# Side-chain swaps in a minibinder against a Triparma leucine-rich repeat protein

The binder covered a surface near the amino terminus of a leucine-rich repeat domain-containing protein from Triparma: a short, largely hydrophobic strand and the loops on either side.

Target sequence: MRQVTKVVFLLNITKFGDCACMYAVNLVVVDIPEGITIIGGASFAGCSSLKEIKFPKSLTSIGSNSFDFCSSLEKVDLLHTNVRVLDGRAFRECTSLREMKVPDSLQEFGTDVFYNCSKLVPSDIDKKDNEAVVAYLRSIQ

The 66-residue starting minibinder: QKSRVLAIVQVAPDSDELLMAEGETVKDALKAAQEKAEKLSSVSAKTKKRLKRLRVDENDEVYEVN

The two are predicted to dock like this:
Amino acid sequence: MRQVTKVVFLLNITKFGDCACMYAVNLVVVDIPEGITIIGGASFAGCSSLKEIKFPKSLTSIGSNSFDFCSSLEKVDLLHTNVRVLDGRAFRECTSLREMKVPDSLQEFGTDVFYNCSKLVPSDIDKKDNEAVVAYLRSIQ
Amino acid sequence: QKSRVLAIVQVAPDSDELLMAEGETVKDALKAAQEKAEKLSSVSAKTKKRLKRLRVDENDEVYEVN
């Protein structure tokens, strides 16, 4: 996994299972194909060079720890997705994340979704309070 | 450090199980996925047939022939 720099998804994949790209430390860009509804738990955990990811309109949930320690991830655009759930620690330690757009459908959070996303919100917003973070993000998008 | 490509496919339609194979190029990764799929009983006959119809064009994009 450490040597992987590019991922190709074959045959209109519809499910992307747990830990599939975990610790792909040289992966920089990923385009999640249309048809995927769930990004499984820890799928991109430890992808420390991941800077850009594109999400399909079909996406409805992002699993626990999916982008945990994606320390180079700068922007996340979920605005045109059907995401309803960001599960626990989904973007924990995304220390470069400075822009995130969320859809109206987003309603459900696990714990610590944005923990240590130090560039995402002003310092007076508690990053452990998922609803406060999302309210802020909606106010500026 | 050489670039490596990871090819990912479901072993059967709607399966949670993935087949993954690596290669130096998209074409190499696809070939590795095709070869691995032929050896695994968990990969459905439908998936094996469809994998054989995949090709890589001059822009490293994967497409399915009829």
């Amino acid at each position: 996994m450490r040597q992987v720099t590019k991922v190709v998804f074959l045959l209109n994949i519809t499910k992307f299972g747990d830990c599939a790209c975990m610790y792909a430390v040289n992966l920089v860009v990923v385009d999640i194909p249309e048809g995927i509804t769930i990004i499984g738990g820890a799928s991109f955990a430890g992808c420390s060079s991941l800077k850009e990811i594109k999400f399909p309109k079909s996406l409805t949930s992002i699993g626990s720890n999916s982008f945990d320690f994606c320390s180079s991830l700068e922007k996340v655009d979920l605005l045109h997705t059907n995401v309803r759930v960001l599960d626990g620690r989904a973007f924990r330690e995304c220390t470069s994340l400075r822009e995130m757009k969320v859809p109206d459908s987003l309603q459900e959070f696990g714990t610590d979704v944005f923990y240590n996303c130090s560039k995402l919100v002003p310092s007076d917003i508690d990053k452990k309070d998922n609803e406060a973070v999302v309210a802020y993000l909606r106010s500026i998008q | 450090q050489k670039s490596r490509v990871l090819a990912i496919v479901q072993v059967a339609p709607d399966s949670d199980e993935l087949l993954m194979a690596e290669g130096e190029t998209v074409k190499d990764a696809l070939k590795a996925a095709q070869e691995k799929a032929e050896k695994l009983s968990s990969v459905s006959a439908k998936t094996k047939k469809r994998l054989k119809r995949l090709r890589v064009d001059e822009n490293d994009e994967v497409y399915e022939v009829n």

All structures and outcomes here came from computed models of the complex, and none was measured. At the start, the binder's first strand formed backbone hydrogen bonds along the target from Thr5 to Leu10, while side chains from elsewhere in the binder gathered around target Leu10 and Leu11. Each step altered the running best, initially the starting design, and was compared with it.

## Step 1: Arg50 to Phe, Leu51 to Ile

Swapping Arg50 to Phe and Leu51 to Ile gave a far poorer predicted binder. Both original residues, in the binder's second helix, had rested against target Leu11. The variant could not be placed reliably on the target, leaving no contacts to explain the loss.

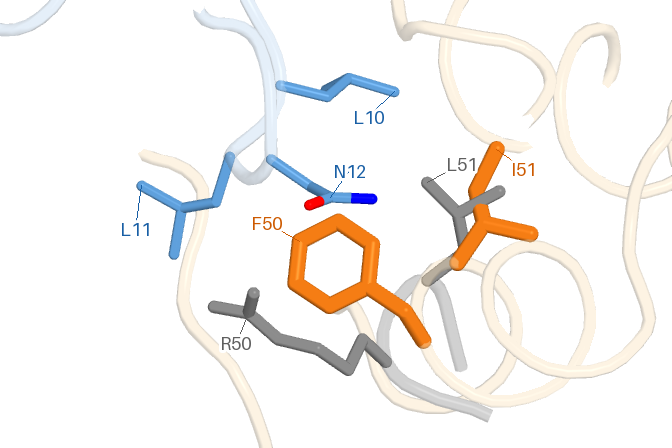
Arg50 to Phe and Leu51 to Ile near target Leu10, Leu11 and Asn12, with old side chains gray, new ones orange and target residues blue. Here and below, any dashes link polar atoms that lie close in one sampled model; the text goes by what most predictions agree on, which may be fewer bonds.

## Step 2: Leu6 to Ser, Leu54 to Trp

Leu6 to Ser with Leu54 to Trp brought a large predicted loss. Leu6, in the first strand, had nestled against target Met1, Val4 and Val7, and Leu54, in the third, against Leu10 and Leu11. No dependable pose emerged. Serine may have removed hydrophobic contact, or tryptophan may have crowded the target's leucines.

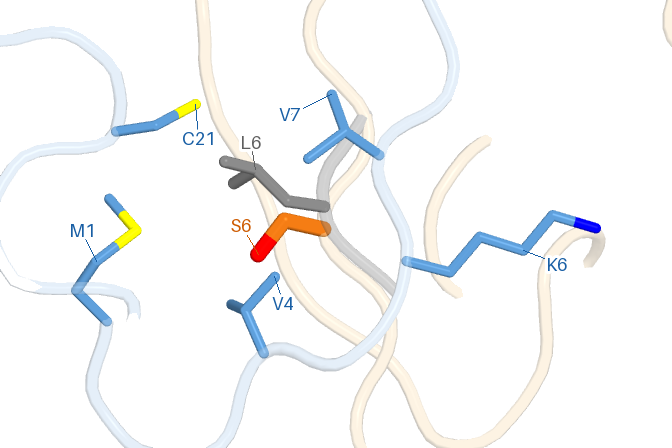
Leu6 to Ser, overlaid on the earlier design's pose, near target Met1, Val4 and Val7.

## Step 3: Met20 to Val

Changing Met20 to Val made a much poorer predicted binder. From the second strand, methionine had just reached target Ala20; the shorter valine made no lasting contact. Packing shifted elsewhere too, but these small changes hardly explained so large a loss.

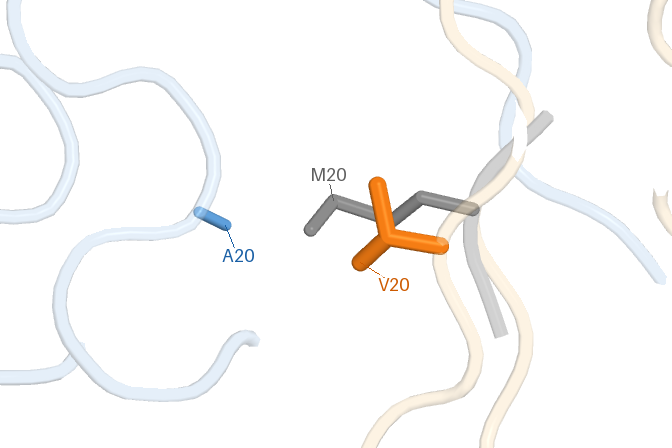
Met20 to Val near target Ala20.

## Step 4: Ile8 to Val

Ile8 to Val produced a better predicted binder, which became the running best. This first-strand position kept its backbone hydrogen bonds with target Val8 and Leu10 and its contact with Phe16, but stopped touching Val7 and Phe9. Binder Met20 settled against target Ala20, while binder Arg4 lost some backbone bonding. The smaller side chain may have let the binder sit differently.

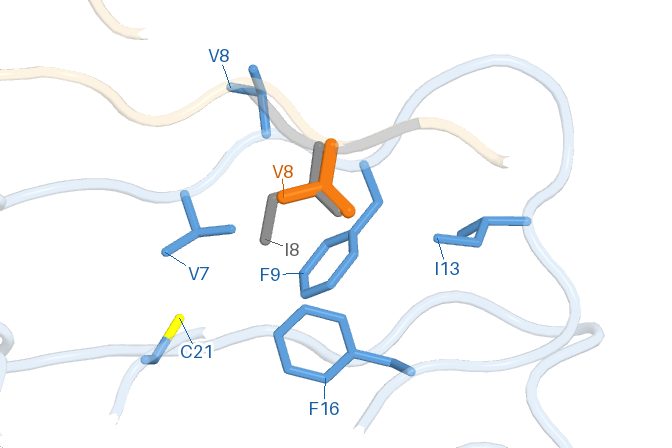
Ile8 to Val among target Val7, Phe9 and Phe16.

## Step 5: Gln10 to Phe, Leu54 to Met

Gln10 to Phe and Leu54 to Met together caused a large predicted loss. Binder Gln10 had lain against target Ile13 and hydrogen-bonded to Thr14, and binder Leu54 had touched target Leu10 and Leu11. Phenylalanine's side chain cannot form those bonds, a plausible cause, though the pose was uncertain and neither swap was isolated.

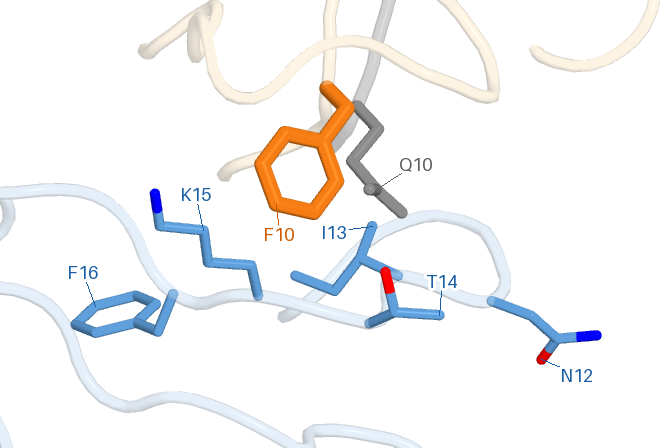
Gln10 to Phe near target Ile13 and Thr14.

## Step 6: Leu6 to Phe, Asp14 to Pro

With Leu6 to Phe and Asp14 to Pro, the design was a far poorer predicted binder. Phenylalanine retained leucine's partners, whereas proline lost the aspartate's light touch on target Thr14 and Lys15. The ring may have fitted awkwardly, or proline may have constrained the binder's loop.

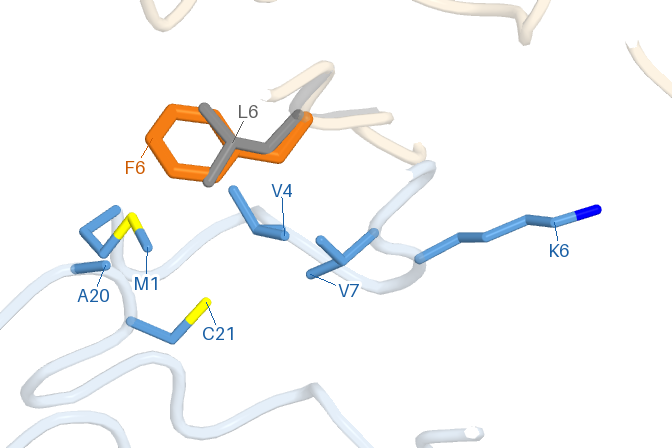
Leu6 to Phe beside target Met1, Val4 and Val7.

## Step 7: Arg4 to Lys, Leu18 to Asn

Arg4 to Lys with Leu18 to Asn yielded a predicted gain, and both were carried forward. Lysine preserved arginine's contacts with target Gln3, Val4 and Thr5. In the second strand, asparagine traded leucine's packing against target Phe16 for hydrogen bonds to the backbone of Lys15 and Gly17. An amide suits exposed loop backbone, although the lysine may also have contributed.

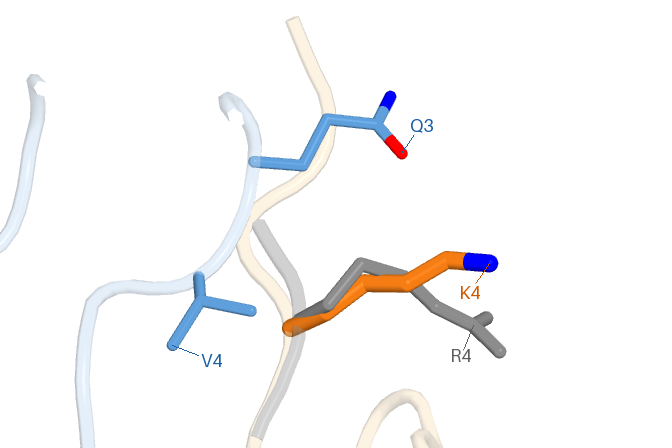
Arg4 to Lys beside target Gln3 and Val4.

## Step 8: Ala7 to Gln

Swapping Ala7 to Gln led to a large predicted loss. The first-strand alanine had only grazed target Val8 and Leu10, and glutamine pressed against both, perhaps burying a polar group without a partner. Binder Asp16 also lost its salt bridge with target Lys15.

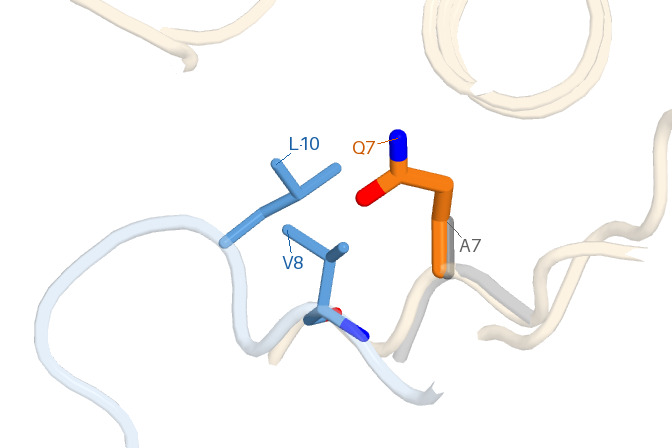
Ala7 to Gln beside target Val8 and Leu10.

## Step 9: Val5 to Ala, Leu6 to Tyr

Val5 to Ala plus Leu6 to Tyr made a much poorer predicted binder. The valine had touched target Val8, and the leucine Met1 and Val4; the variant had no trustworthy placement. Every replacement of binder Leu6 so far had accompanied a large loss, suggesting that leucine fitted well, though none was tested alone.

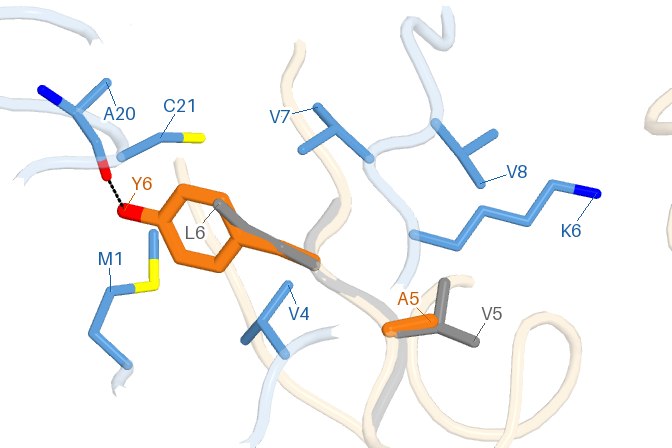
Val5 to Ala and Leu6 to Tyr near target Met1, Val4 and Val8.

## Step 10: Glu22 to Met

Glu22 to Met left predicted binding about the same and was not kept. Both side chains reached from the second strand to target Val4, so the charge seemed dispensable there.

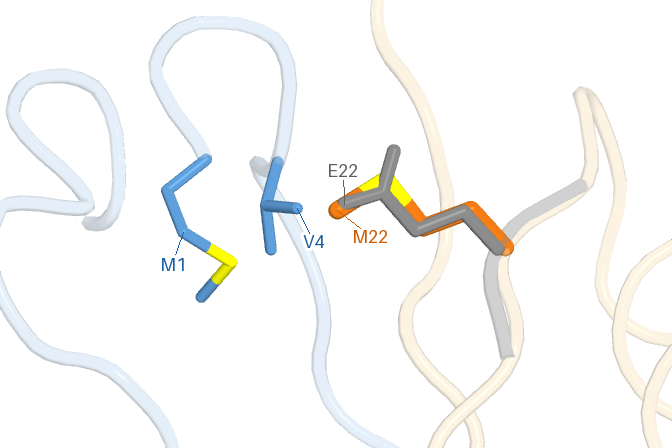
Glu22 to Met near target Met1 and Val4.

## Step 11: Val9 to Thr, Asn18 to His

Val9 to Thr with Asn18 to His made little predicted difference, and the running best stood. Threonine gave up valine's contact with target Leu11 but hydrogen-bonded to the backbone of Leu10. Histidine kept the bond to target Lys15, lost that to Gly17 and touched Phe16. These trades may have cancelled out.

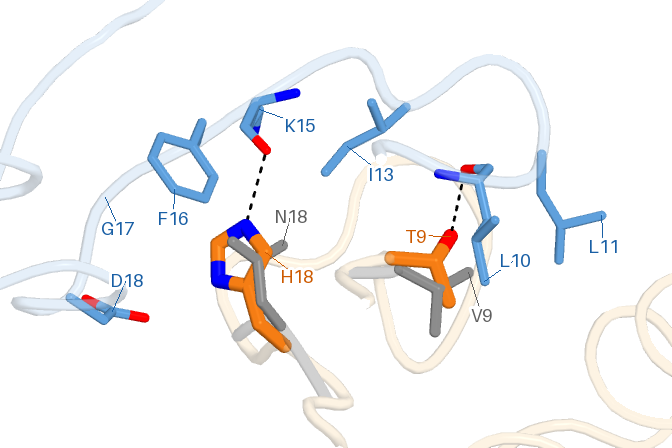
Val9 to Thr and Asn18 to His near target Leu10, Leu11 and Lys15 through Gly17.

## Step 12: Asn18 to Ile

Changing Asn18 to Ile gave a poorer predicted binder. Isoleucine merely brushed target Lys15, Gly17 and Ala20, and its hydrocarbon side chain could not replace asparagine's bonds to the backbone. This single swap supported the idea that hydrogen bonding mattered here.

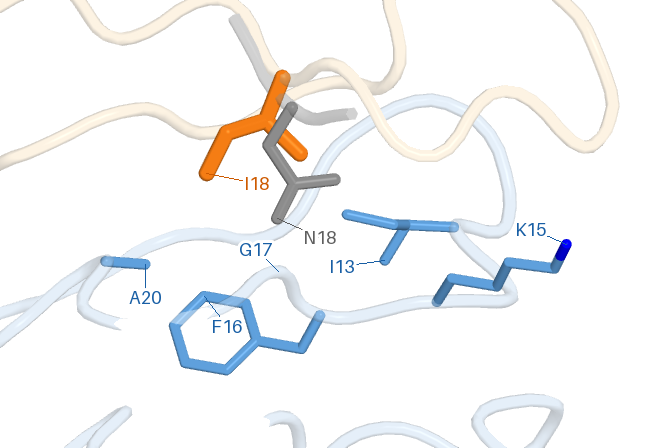
Asn18 to Ile near target Lys15, Gly17 and Ala20.

## Step 13: Asp14 to Trp

Asp14 to Trp was roughly neutral in the predictions and was set aside. Aspartate's backbone hydrogen bond to target Lys15 disappeared, and tryptophan found no stable partner. New contacts from binder Gln10 and Asp16 to that lysine may have compensated.

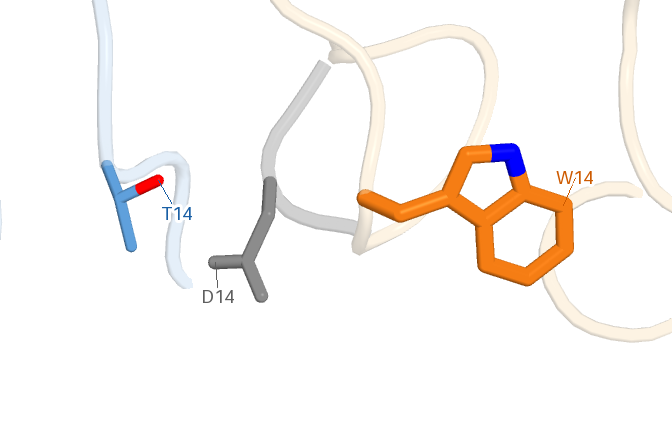
Asp14 to Trp near target Thr14.

## Step 14: Ala33 to Ser

After Ala33 to Ser, predicted binding was essentially unchanged, so alanine stayed. From the first helix, either small residue only skimmed target Leu10.

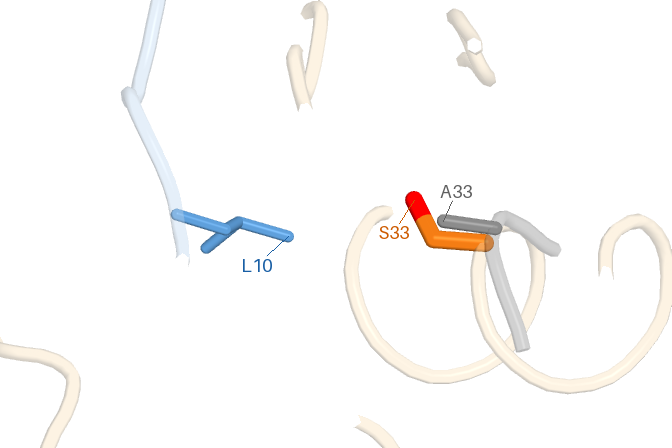
Ala33 to Ser near target Leu10.

## Step 15: Ala7 to Leu, Ala33 to Leu

Ala7 to Leu and Ala33 to Leu made a better predicted binder, the new running best. Leu7 packed against target Val8 and Leu10, which alanine had scarcely reached, while Leu33 still only skimmed Leu10. Binder Arg50 gained hydrogen bonds to target Leu11 and Asn12, although binder Val5 and Val26 lost packing. Leu7's hydrophobic fit was a likely contributor, but neither swap was tried separately.

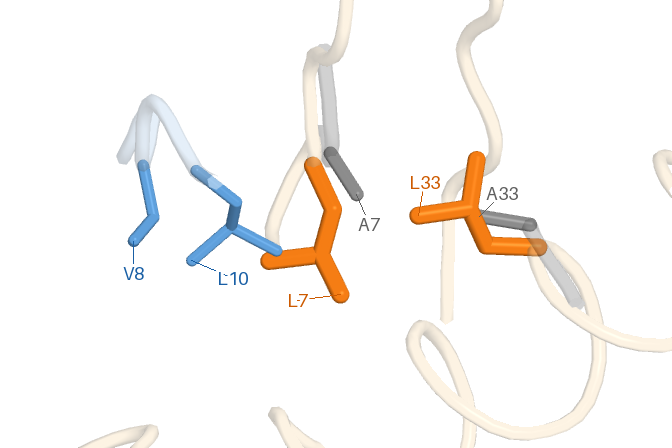
Ala7 to Leu and Ala33 to Leu near target Val8 and Leu10.

## Step 16: Glu22 to Asp, Leu33 to Tyr

Combining Glu22 to Asp with Leu33 to Tyr brought a large predicted loss. Position 22 lost faint contact with target Met1 and Val4, and position 33 with Leu10. Binder Asp14 also lost a salt bridge with target Lys15, and binder Arg50 its bond to target Asn12, so the damage may have been indirect.

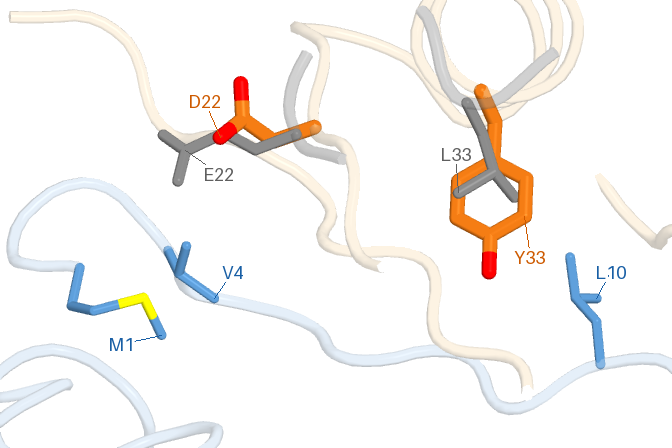
Glu22 to Asp and Leu33 to Tyr near target Met1, Val4 and Leu10.

## Step 17: Glu38 to Ala

Glu38 to Ala hardly moved predicted binding and was not retained. Neither residue at this first-helix position engaged the target. The salt bridge between binder Asp14 and target Lys15 vanished here too, suggesting that it was not essential.

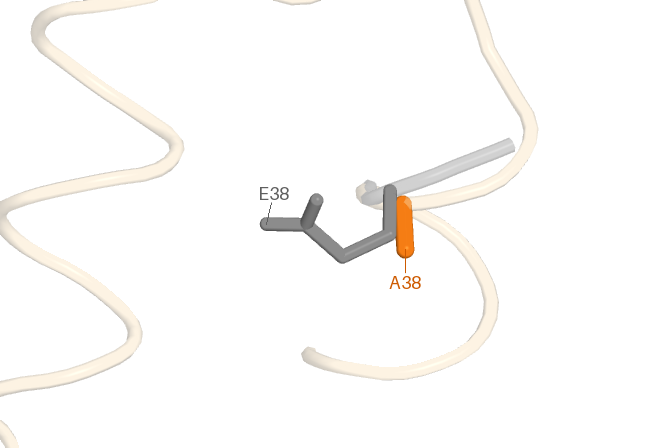
Glu38 to Ala, with no target residue close enough to be drawn.

## Step 18: Leu7 to Tyr

Swapping Leu7 to Tyr produced a far poorer predicted binder. Tyrosine still lay against target Val8 and Leu10. Binder Asp14 lost its salt bridge, but that had been tolerated in the previous step, so the contacts left the result unexplained. Like glutamine, tyrosine may have been too polar or the wrong shape for this patch.

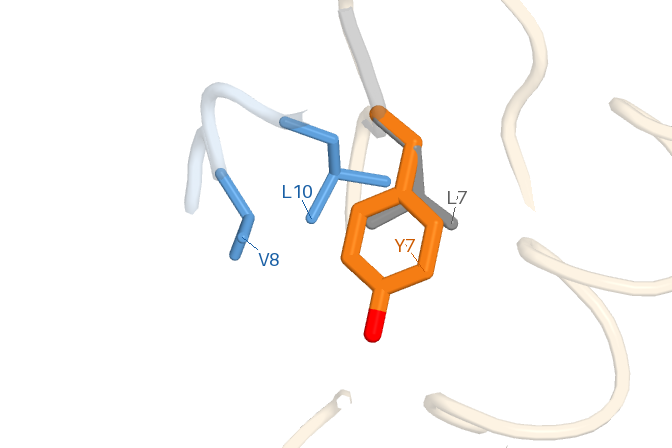
Leu7 to Tyr beside target Val8 and Leu10.

## The final design

The overall best came from step 15 and was a far better predicted binder than the start, with a confidently modelled interface. It carried Arg4 to Lys, Ala7 to Leu, Ile8 to Val, Leu18 to Asn and Ala33 to Leu.

Final sequence: QKSKVLLVVQVAPDSDENLMAEGETVKDALKALQEKAEKLSSVSAKTKKRLKRLRVDENDEVYEVN

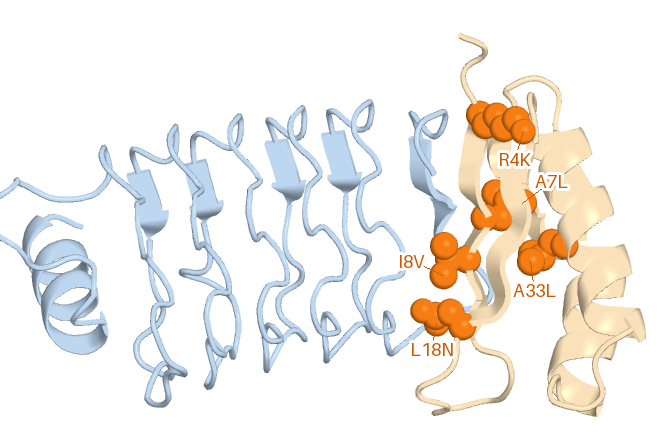
The final complex, with the target pale blue, the binder pale orange and side chains that differ from the start as orange spheres.

## What this target wants from a binder

The predictions favored a strand that paired with the target's backbone through binder positions 4, 6 and 8. Aliphatic side chains suited its middle: leucine at 6 against target Met1, Val4 and Val7, leucine at 7 over Val8 and Leu10, and valine rather than isoleucine at 8 beside Phe16. Binder Val9, Arg50, Leu51, Leu54 and Val62 covered target Leu10 and Leu11.

Along the target loop from Thr14 to Gly17, the favored design used polar partners: glutamine at binder position 10, aspartate at 16 and asparagine at 18. Single swaps argued against glutamine or tyrosine at 7, isoleucine at 18 and valine at 20. Paired swaps warned, less conclusively, against disturbing binder Leu6, Gln10 or the cluster of Arg50, Leu51 and Leu54.